The starting design is a nanobody (VHH) against a bacterial DUF2695 domain-containing protein.

Target: MPLSRELFFDLFDFLDVELEYQACQDDFLLTRTFLEEHNVDVETVRDFLEANGAYCDCEVLFNVAERFEE

Starting design: DVQLVESGGGSVQAGGSLRLSCAASGKLSDIYAVGWFRQAPGKEREGVAAGVVSEDRFYYADSVKGRFTVSLDNAENTVYLQMNSLKPEDTALYYCAASTGRSRRLGIPSAYAYWGQGTQVTVSS

Predicted starting complex, target first:
Amino acid sequence: MPLSRELFFDLFDFLDVELEYQACQDDFLLTRTFLEEHNVDVETVRDFLEANGAYCDCEVLFNVAERFEE
Amino acid sequence: DVQLVESGGGSVQAGGSLRLSCAASGKLSDIYAVGWFRQAPGKEREGVAAGVVSEDRFYYADSVKGRFTVSLDNAENTVYLQMNSLKPEDTALYYCAASTGRSRRLGIPSAYAYWGQGTQVTVSS
């Protein structure tokens, strides 16, 4: 995994909050914002996100977060 | 309480199409999101498609993307799942679900408080 399990859960929590303020732009804008705050380049995570069916911030929540259930 | 009733299931040949309907009734004012789930024999229930009602935009599991489409009919309080290019692997009991929470983790069954009884879809080769 490109991030720790704990950091992935923090990302999901961040997206869950921020998408109430900002509509998804069909890109990784919010995910990149979160990762930059943690000194992570989104490009180190992109392949993992896309391999799990996510191509935008909303899809990270729909398709990637499911993989971390339980 | 919200009540959900699915219909439109049936048997089709591979490559065929079906449209599922989910009629909602009861107290609808708190519904945040709707979703479609499916469960094949011997497998866990999995998310197929979901979206936040007010946004009129839907997200899909990778396995159905490009073949399945969700739409809403607000006048009839009905959610549709249009299933095209059906494959034997799509054979499952399909459930409609509704959430009153605010989570956008809509691919997870525990996000949903209300469930229909399901409608069977069978795709033969």
């Amino acid at each position: 995994m490109p991030l720790s399990r704990e950091l992935f859960f923090d990302l999901f929590d961040f997206l869950d909050v921020e998408l109430e303020y900002q509509a998804c732009q069909d890109d990784f804008l919010l995910t990149r914002t979160f990762l930059e705050e943690h000194n992570v380049d989104v490009e180190t995570v992109r392949d993992f996100l896309e391999a799990n069916g996510a191509y935008c911030d909303c899809e990270v929540l729909f398709n990637v977060a499911e993989r971390f259930e339980e | 309480d919200v009540q959900l009733v699915e219909s439109g299931g049936g048997s089709v040949q591979a490559g065929g199409s079906l449209r599922l309907s989910c009629a909602a009734s009861g107290k609808l004012s708190d519904i945040y999101a709707v979703g479609w789930f499916r469960q094949a024999p011997g497998k866990e229930r999995e998310g197929v498609a979901a979206g936040v009602v007010s946004e009129d935009r839907f997200y899909y599991a990778d396995s159905v993307k490009g073949r399945f489409t969700v739409s809403l009919d607000n006048a009839e309080n009905t959610v549709y799942l249009q299933m095209n290019s059906l494959k034997p692997e799509d054979t499952a009991l399909y459930y409609c679900a509704a959430s009153t929470g605010r989570s956008r983790r809509l691919g997870i069954p525990s996000a949903y408080a209300y469930w229909g009884q399901g409608t069977q879809v069978t795709v033969s080769s």

Residues are numbered sequentially along each chain, not by an antibody scheme. The nanobody's CDR3 lies against target helices carrying D16, E20, F62 and E66. CDR2 and the neighboring framework meet target residues D26, E59 and F62, while CDR1 reaches E20. Every structure and every effect on binding described here is computed, not measured. Mutations are always in the binder, and each variant is compared with the template, the best design so far.

## Variant 1: R105->S

R105 in CDR3 packs against target F12 and A65 and forms salt bridges with D13 and D16. What does serine do here?

Prediction: The variant scores far below the template, with no reliable pose. Serine probably lacks the reach and charge that this acidic patch favors.

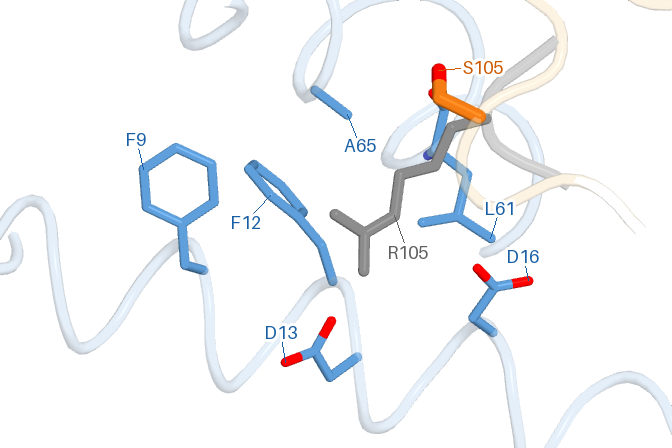
R105->S overlaid on the template's pose near target F12, D13, D16 and A65, with the old side chain gray, the new one orange and target residues blue. Throughout, dashed lines are the polar contacts of just the one model drawn; the description keeps to bonds found in a majority of the models.

## Variant 2: R57->Y

R57 in CDR2 forms a salt bridge with target D26. How does tyrosine compare?

Prediction: It is predicted to impair binding. Y57 hydrogen-bonds to D26, but a neutral partner likely suits the carboxylate less well.

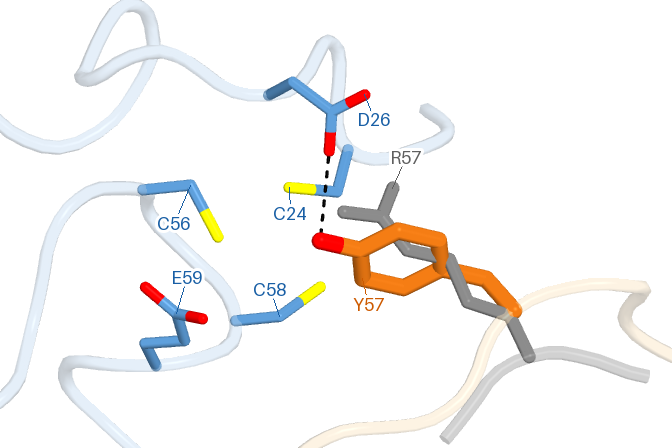
R57->Y near target C24 and D26.

## Variant 3: G107->R

G107 in CDR3 only grazes target F62 and E66. What happens with arginine?

Prediction: The variant comes out behind. R107 packs against both and hydrogen-bonds to target N63, but binder S103 loses its bond to D16, and binder R105 leaves F12. The added bulk may shift the loop.

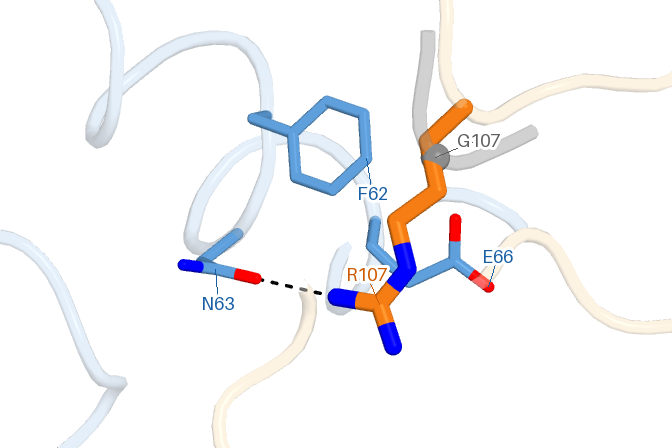
G107->R beside target F62, N63 and E66.

## Variant 4: S103->P

S103 in CDR3 hydrogen-bonds to target D16. How does proline fare?

Prediction: It falls far behind, and the complex cannot be placed with confidence. Proline donates no hydrogen bond and restricts the backbone, which may distort CDR3.

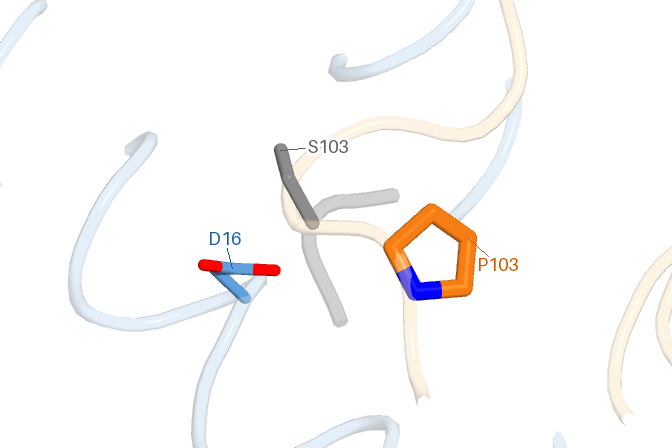
S103->P beside target D16.

## Variant 5: I108->H

I108 in CDR3 rests against target E66 and E69. What is the effect of histidine?

Prediction: It is predicted to impair binding severely, and no dependable pose emerges. The mostly neutral ring may neither fit like isoleucine nor pair well with the glutamates.

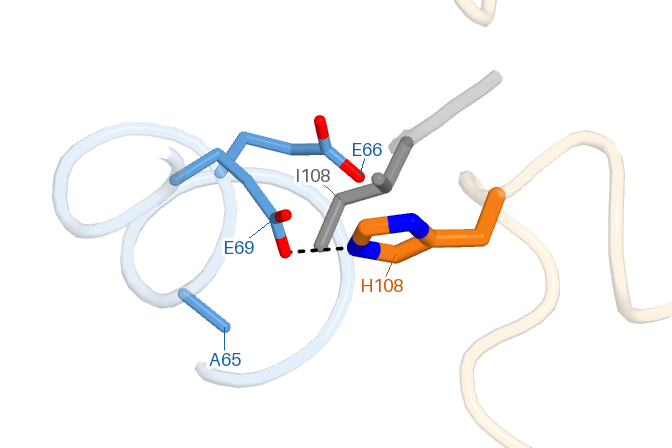
I108->H near target A65, E66 and E69.

## Variant 6: Y32->F

Y32 in CDR1 hydrogen-bonds to target E20. What follows from removing its hydroxyl?

Prediction: The variant comes out ahead and becomes the template. F32 makes no lasting target contact, so the contacts do not explain the gain, though the hydrogen bond appears dispensable.

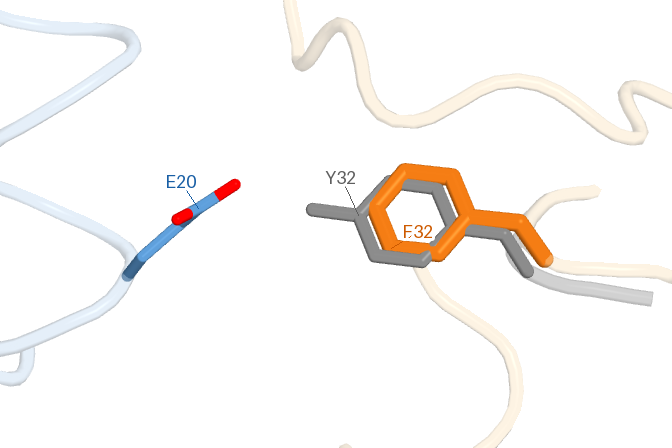
Y32->F near target E20.

## Variant 7: I108->V

I108 lies against target E66 and E69. How does the smaller valine compare?

Prediction: It scores below the template. V108 touches the same glutamates, but binder R105 loses its packing on target A65, suggesting that position 108 helps to place nearby side chains.

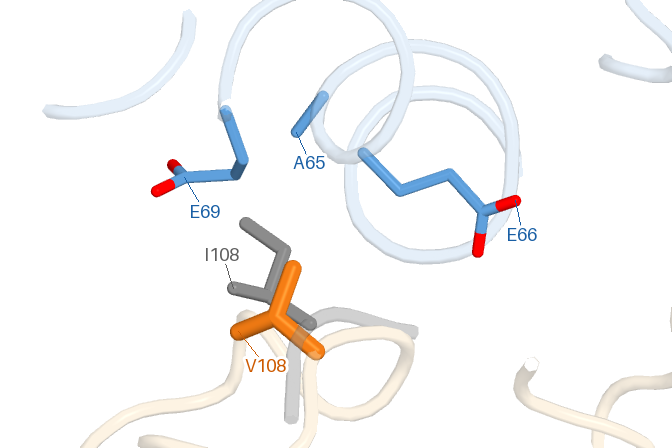
I108->V near target A65, E66 and E69.

## Variant 8: R57->H

R57 pairs with target D26. What does histidine make of this contact?

Prediction: The variant comes out behind. H57 hardly reaches D26, probably being too short and too weakly charged to maintain the salt bridge.

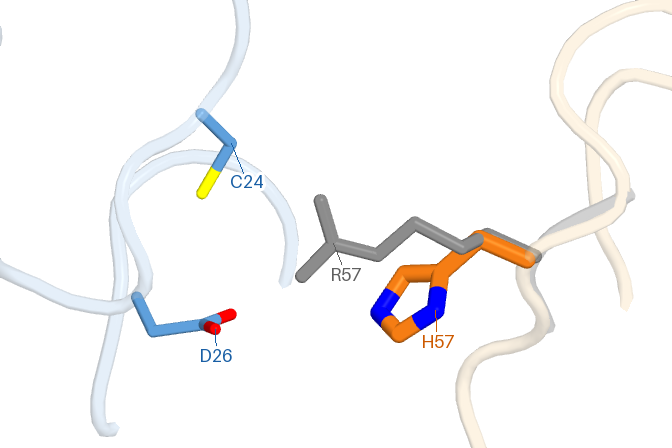
R57->H near target C24 and D26.

## Variant 9: I108->L

I108 packs against target E66 and E69. What happens with its isomer, leucine?

Prediction: It scores far below the template. L108 keeps those contacts, while binder R105 again leaves target A65. Branching may matter, but the contacts do not explain why the drop is larger than with valine.

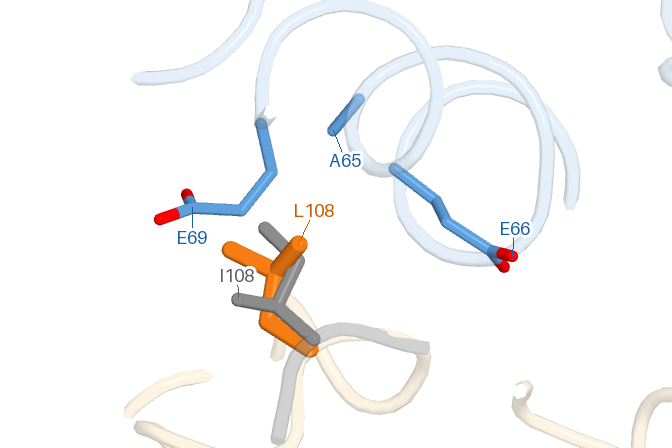
I108->L near target A65, E66 and E69.

## Variant 10: L106->I

L106 in CDR3 packs against target F62. How does isoleucine fare?

Prediction: It is predicted to impair binding greatly. I106 still touches F62, so the contacts offer no clear cause. Branching next to the backbone may fit the ring or the loop poorly.

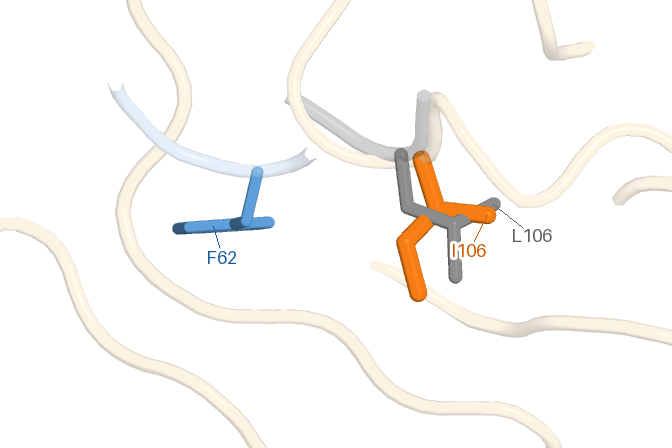
L106->I against target F62.

## Variant 11: Y59->V

Y59 in CDR2 packs against target C58, E59 and F62. What does valine change?

Prediction: The mutation is predicted to improve binding and joins Y32->F in the template. V59 keeps the same partners. Binder R57 gains packing on target C24, while binder K65 loses a hydrogen bond to the backbone of target G53. The smaller side chain may let CDR2 settle closer.

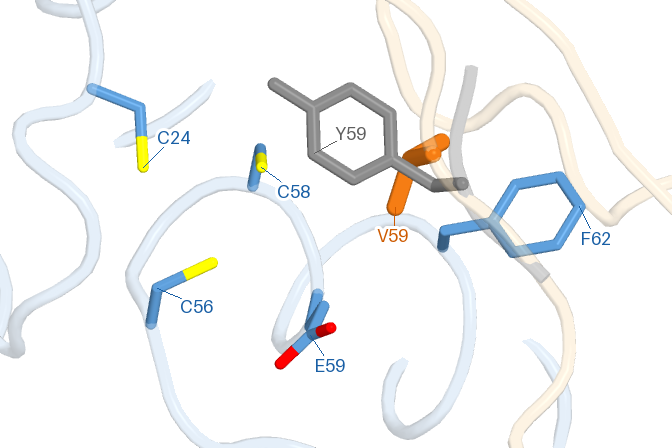
Y59->V near target C24, C58, E59 and F62.

## Variant 12: R57->P

R57 now packs against target C24 as well as pairing with D26. What is the effect of proline?

Prediction: The variant comes out behind. P57 holds no steady contact, although binder R104 gains packing on target E20. As with tyrosine and histidine, losing the salt bridge is the likely cost.

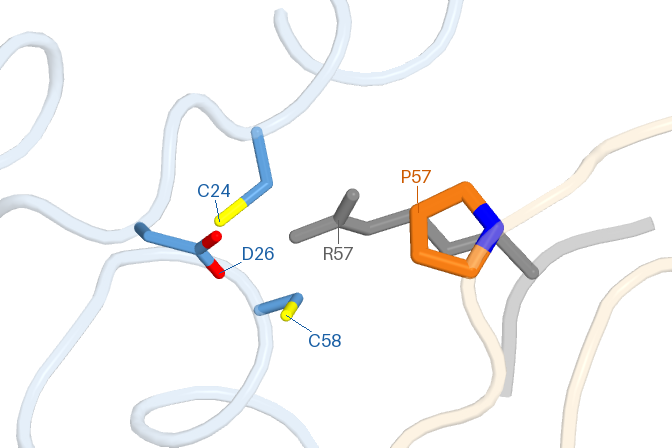
R57->P near target C24 and D26.

## Variant 13: R105->M

R105 lies against target F12 and A65 and pairs with D13 and D16. How does methionine compare?

Prediction: It scores below the template. M105 packs against F12 and D16, and binder R104 gains packing on target E20, but the salt bridges at 105 are gone. A long, neutral chain seems to replace only part of what arginine offers.

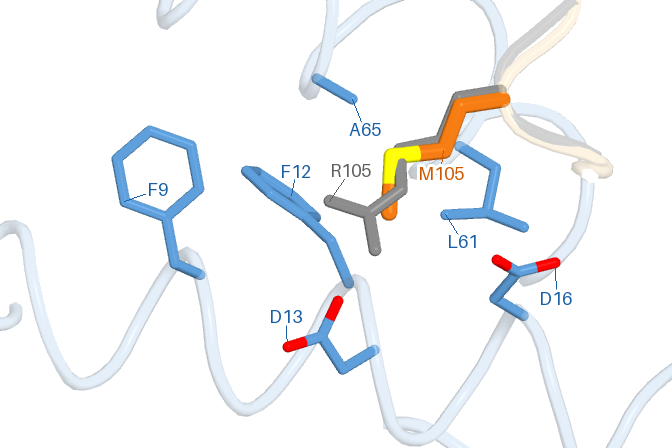
R105->M near target F12, D13, D16 and A65.

## Variant 14: I108->R

I108 sits against target E66 and E69. What happens with arginine?

Prediction: The variant comes out ahead, and R108 is carried forward. It forms a salt bridge with target E70. Binder R105 gives up target F12 and D13 and pairs with E66. At target E20, binder R104 gains packing and binder R102 loses a salt bridge. A long, positive side chain probably suits this acidic end of the target better than the other residues tried.

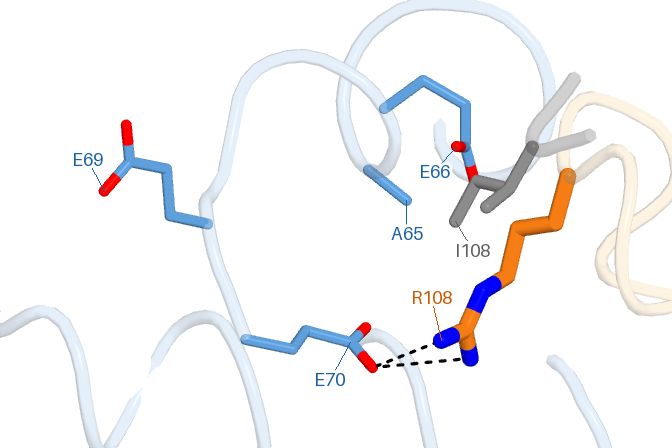
I108->R near target E66, E69 and E70.

## Variant 15: S103->Y

In this template, S103 only brushes target D16. What does tyrosine do?

Prediction: It is predicted to impair binding. Y103 also scarcely touches D16. Binder R102 regains its salt bridge with target E20, and binder R105 hydrogen-bonds to the backbone of target A65, so the contacts leave the decline unexplained.

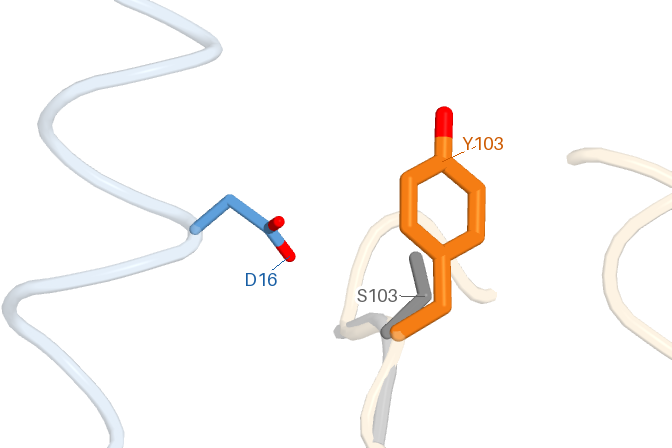
S103->Y beside target D16.

## Variant 16: R108->G

R108 forms a salt bridge with target E70. How does glycine fare?

Prediction: The variant falls far behind, with no trustworthy pose. Glycine removes both charge and packing, and may also loosen the loop.

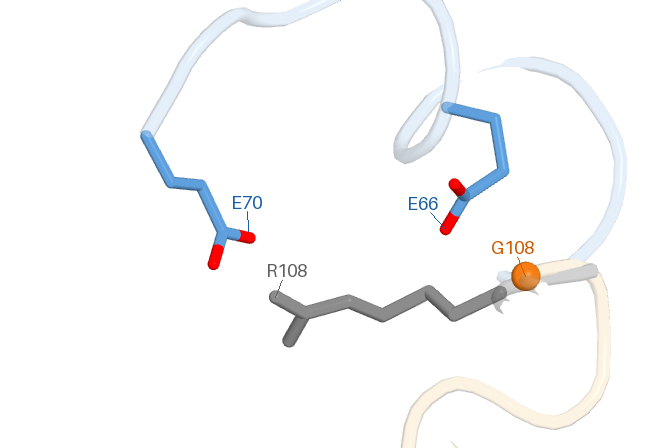
R108->G overlaid on the template's pose near target E66 and E70.

## Variant 17: L106->V

L106 rests on target F62. How does valine compare?

Prediction: It scores below the template, although V106 still packs against F62. Valine and isoleucine both branch next to the backbone, which suggests that leucine's shape matters here.

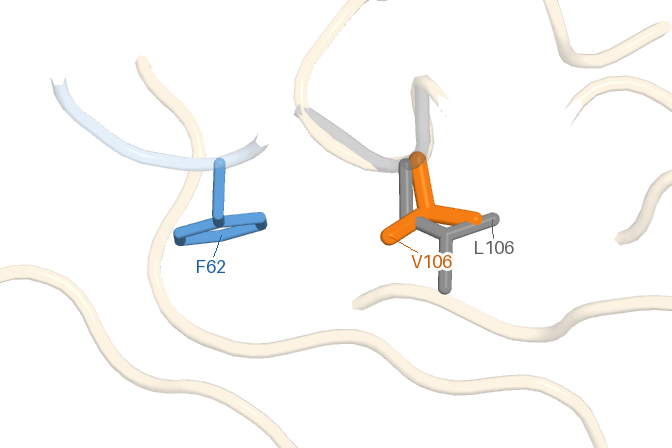
L106->V against target F62.

## What the target wants

The best design is variant 14, carrying Y32->F + Y59->V + I108->R. It comes out far ahead of the start in the prediction, and its modelled interface is confident.

Final design: DVQLVESGGGSVQAGGSLRLSCAASGKLSDIFAVGWFRQAPGKEREGVAAGVVSEDRFVYADSVKGRFTVSLDNAENTVYLQMNSLKPEDTALYYCAASTGRSRRLGRPSAYAYWGQGTQVTVSS

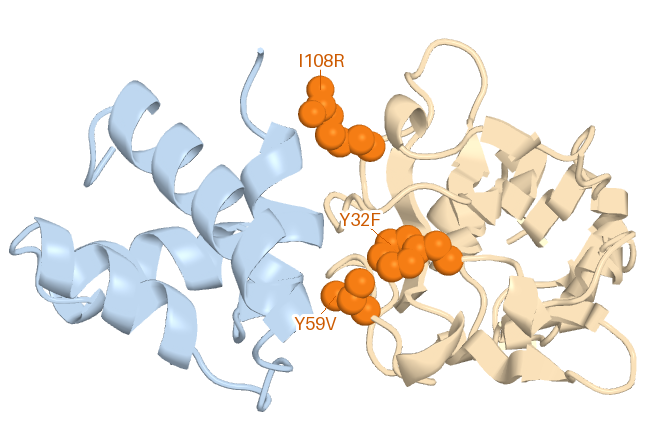
The final complex, with the target pale blue, the binder pale orange and the side chains that differ from the start as orange spheres.

The predictions favor a hydrophobic center flanked by long, positive side chains. At the center, binder A50, V59 and L106 pack against target F62. Leucine is preferred at 106, and valine over tyrosine at 59. Around them, arginine is favored at binder position 57 for target D26, at 105 for E66 and E70 in the final pose, and at 108 for E70. Phenylalanine is preferred to tyrosine at 32, despite making no steady contact.

Other contacts go untested by mutation. Binder R104 meets target D16, L19 and E20, and in the framework, binder Y60, D62 and K65 meet target N63, G53 and E59, respectively.

The predictions argue against removing the charge at binder positions 57, 105 or 108, against isoleucine or valine at 106, and against proline or tyrosine in place of S103. Nor do they reward positive charge everywhere: at 107, glycine is favored over arginine, even though arginine touches more of the target.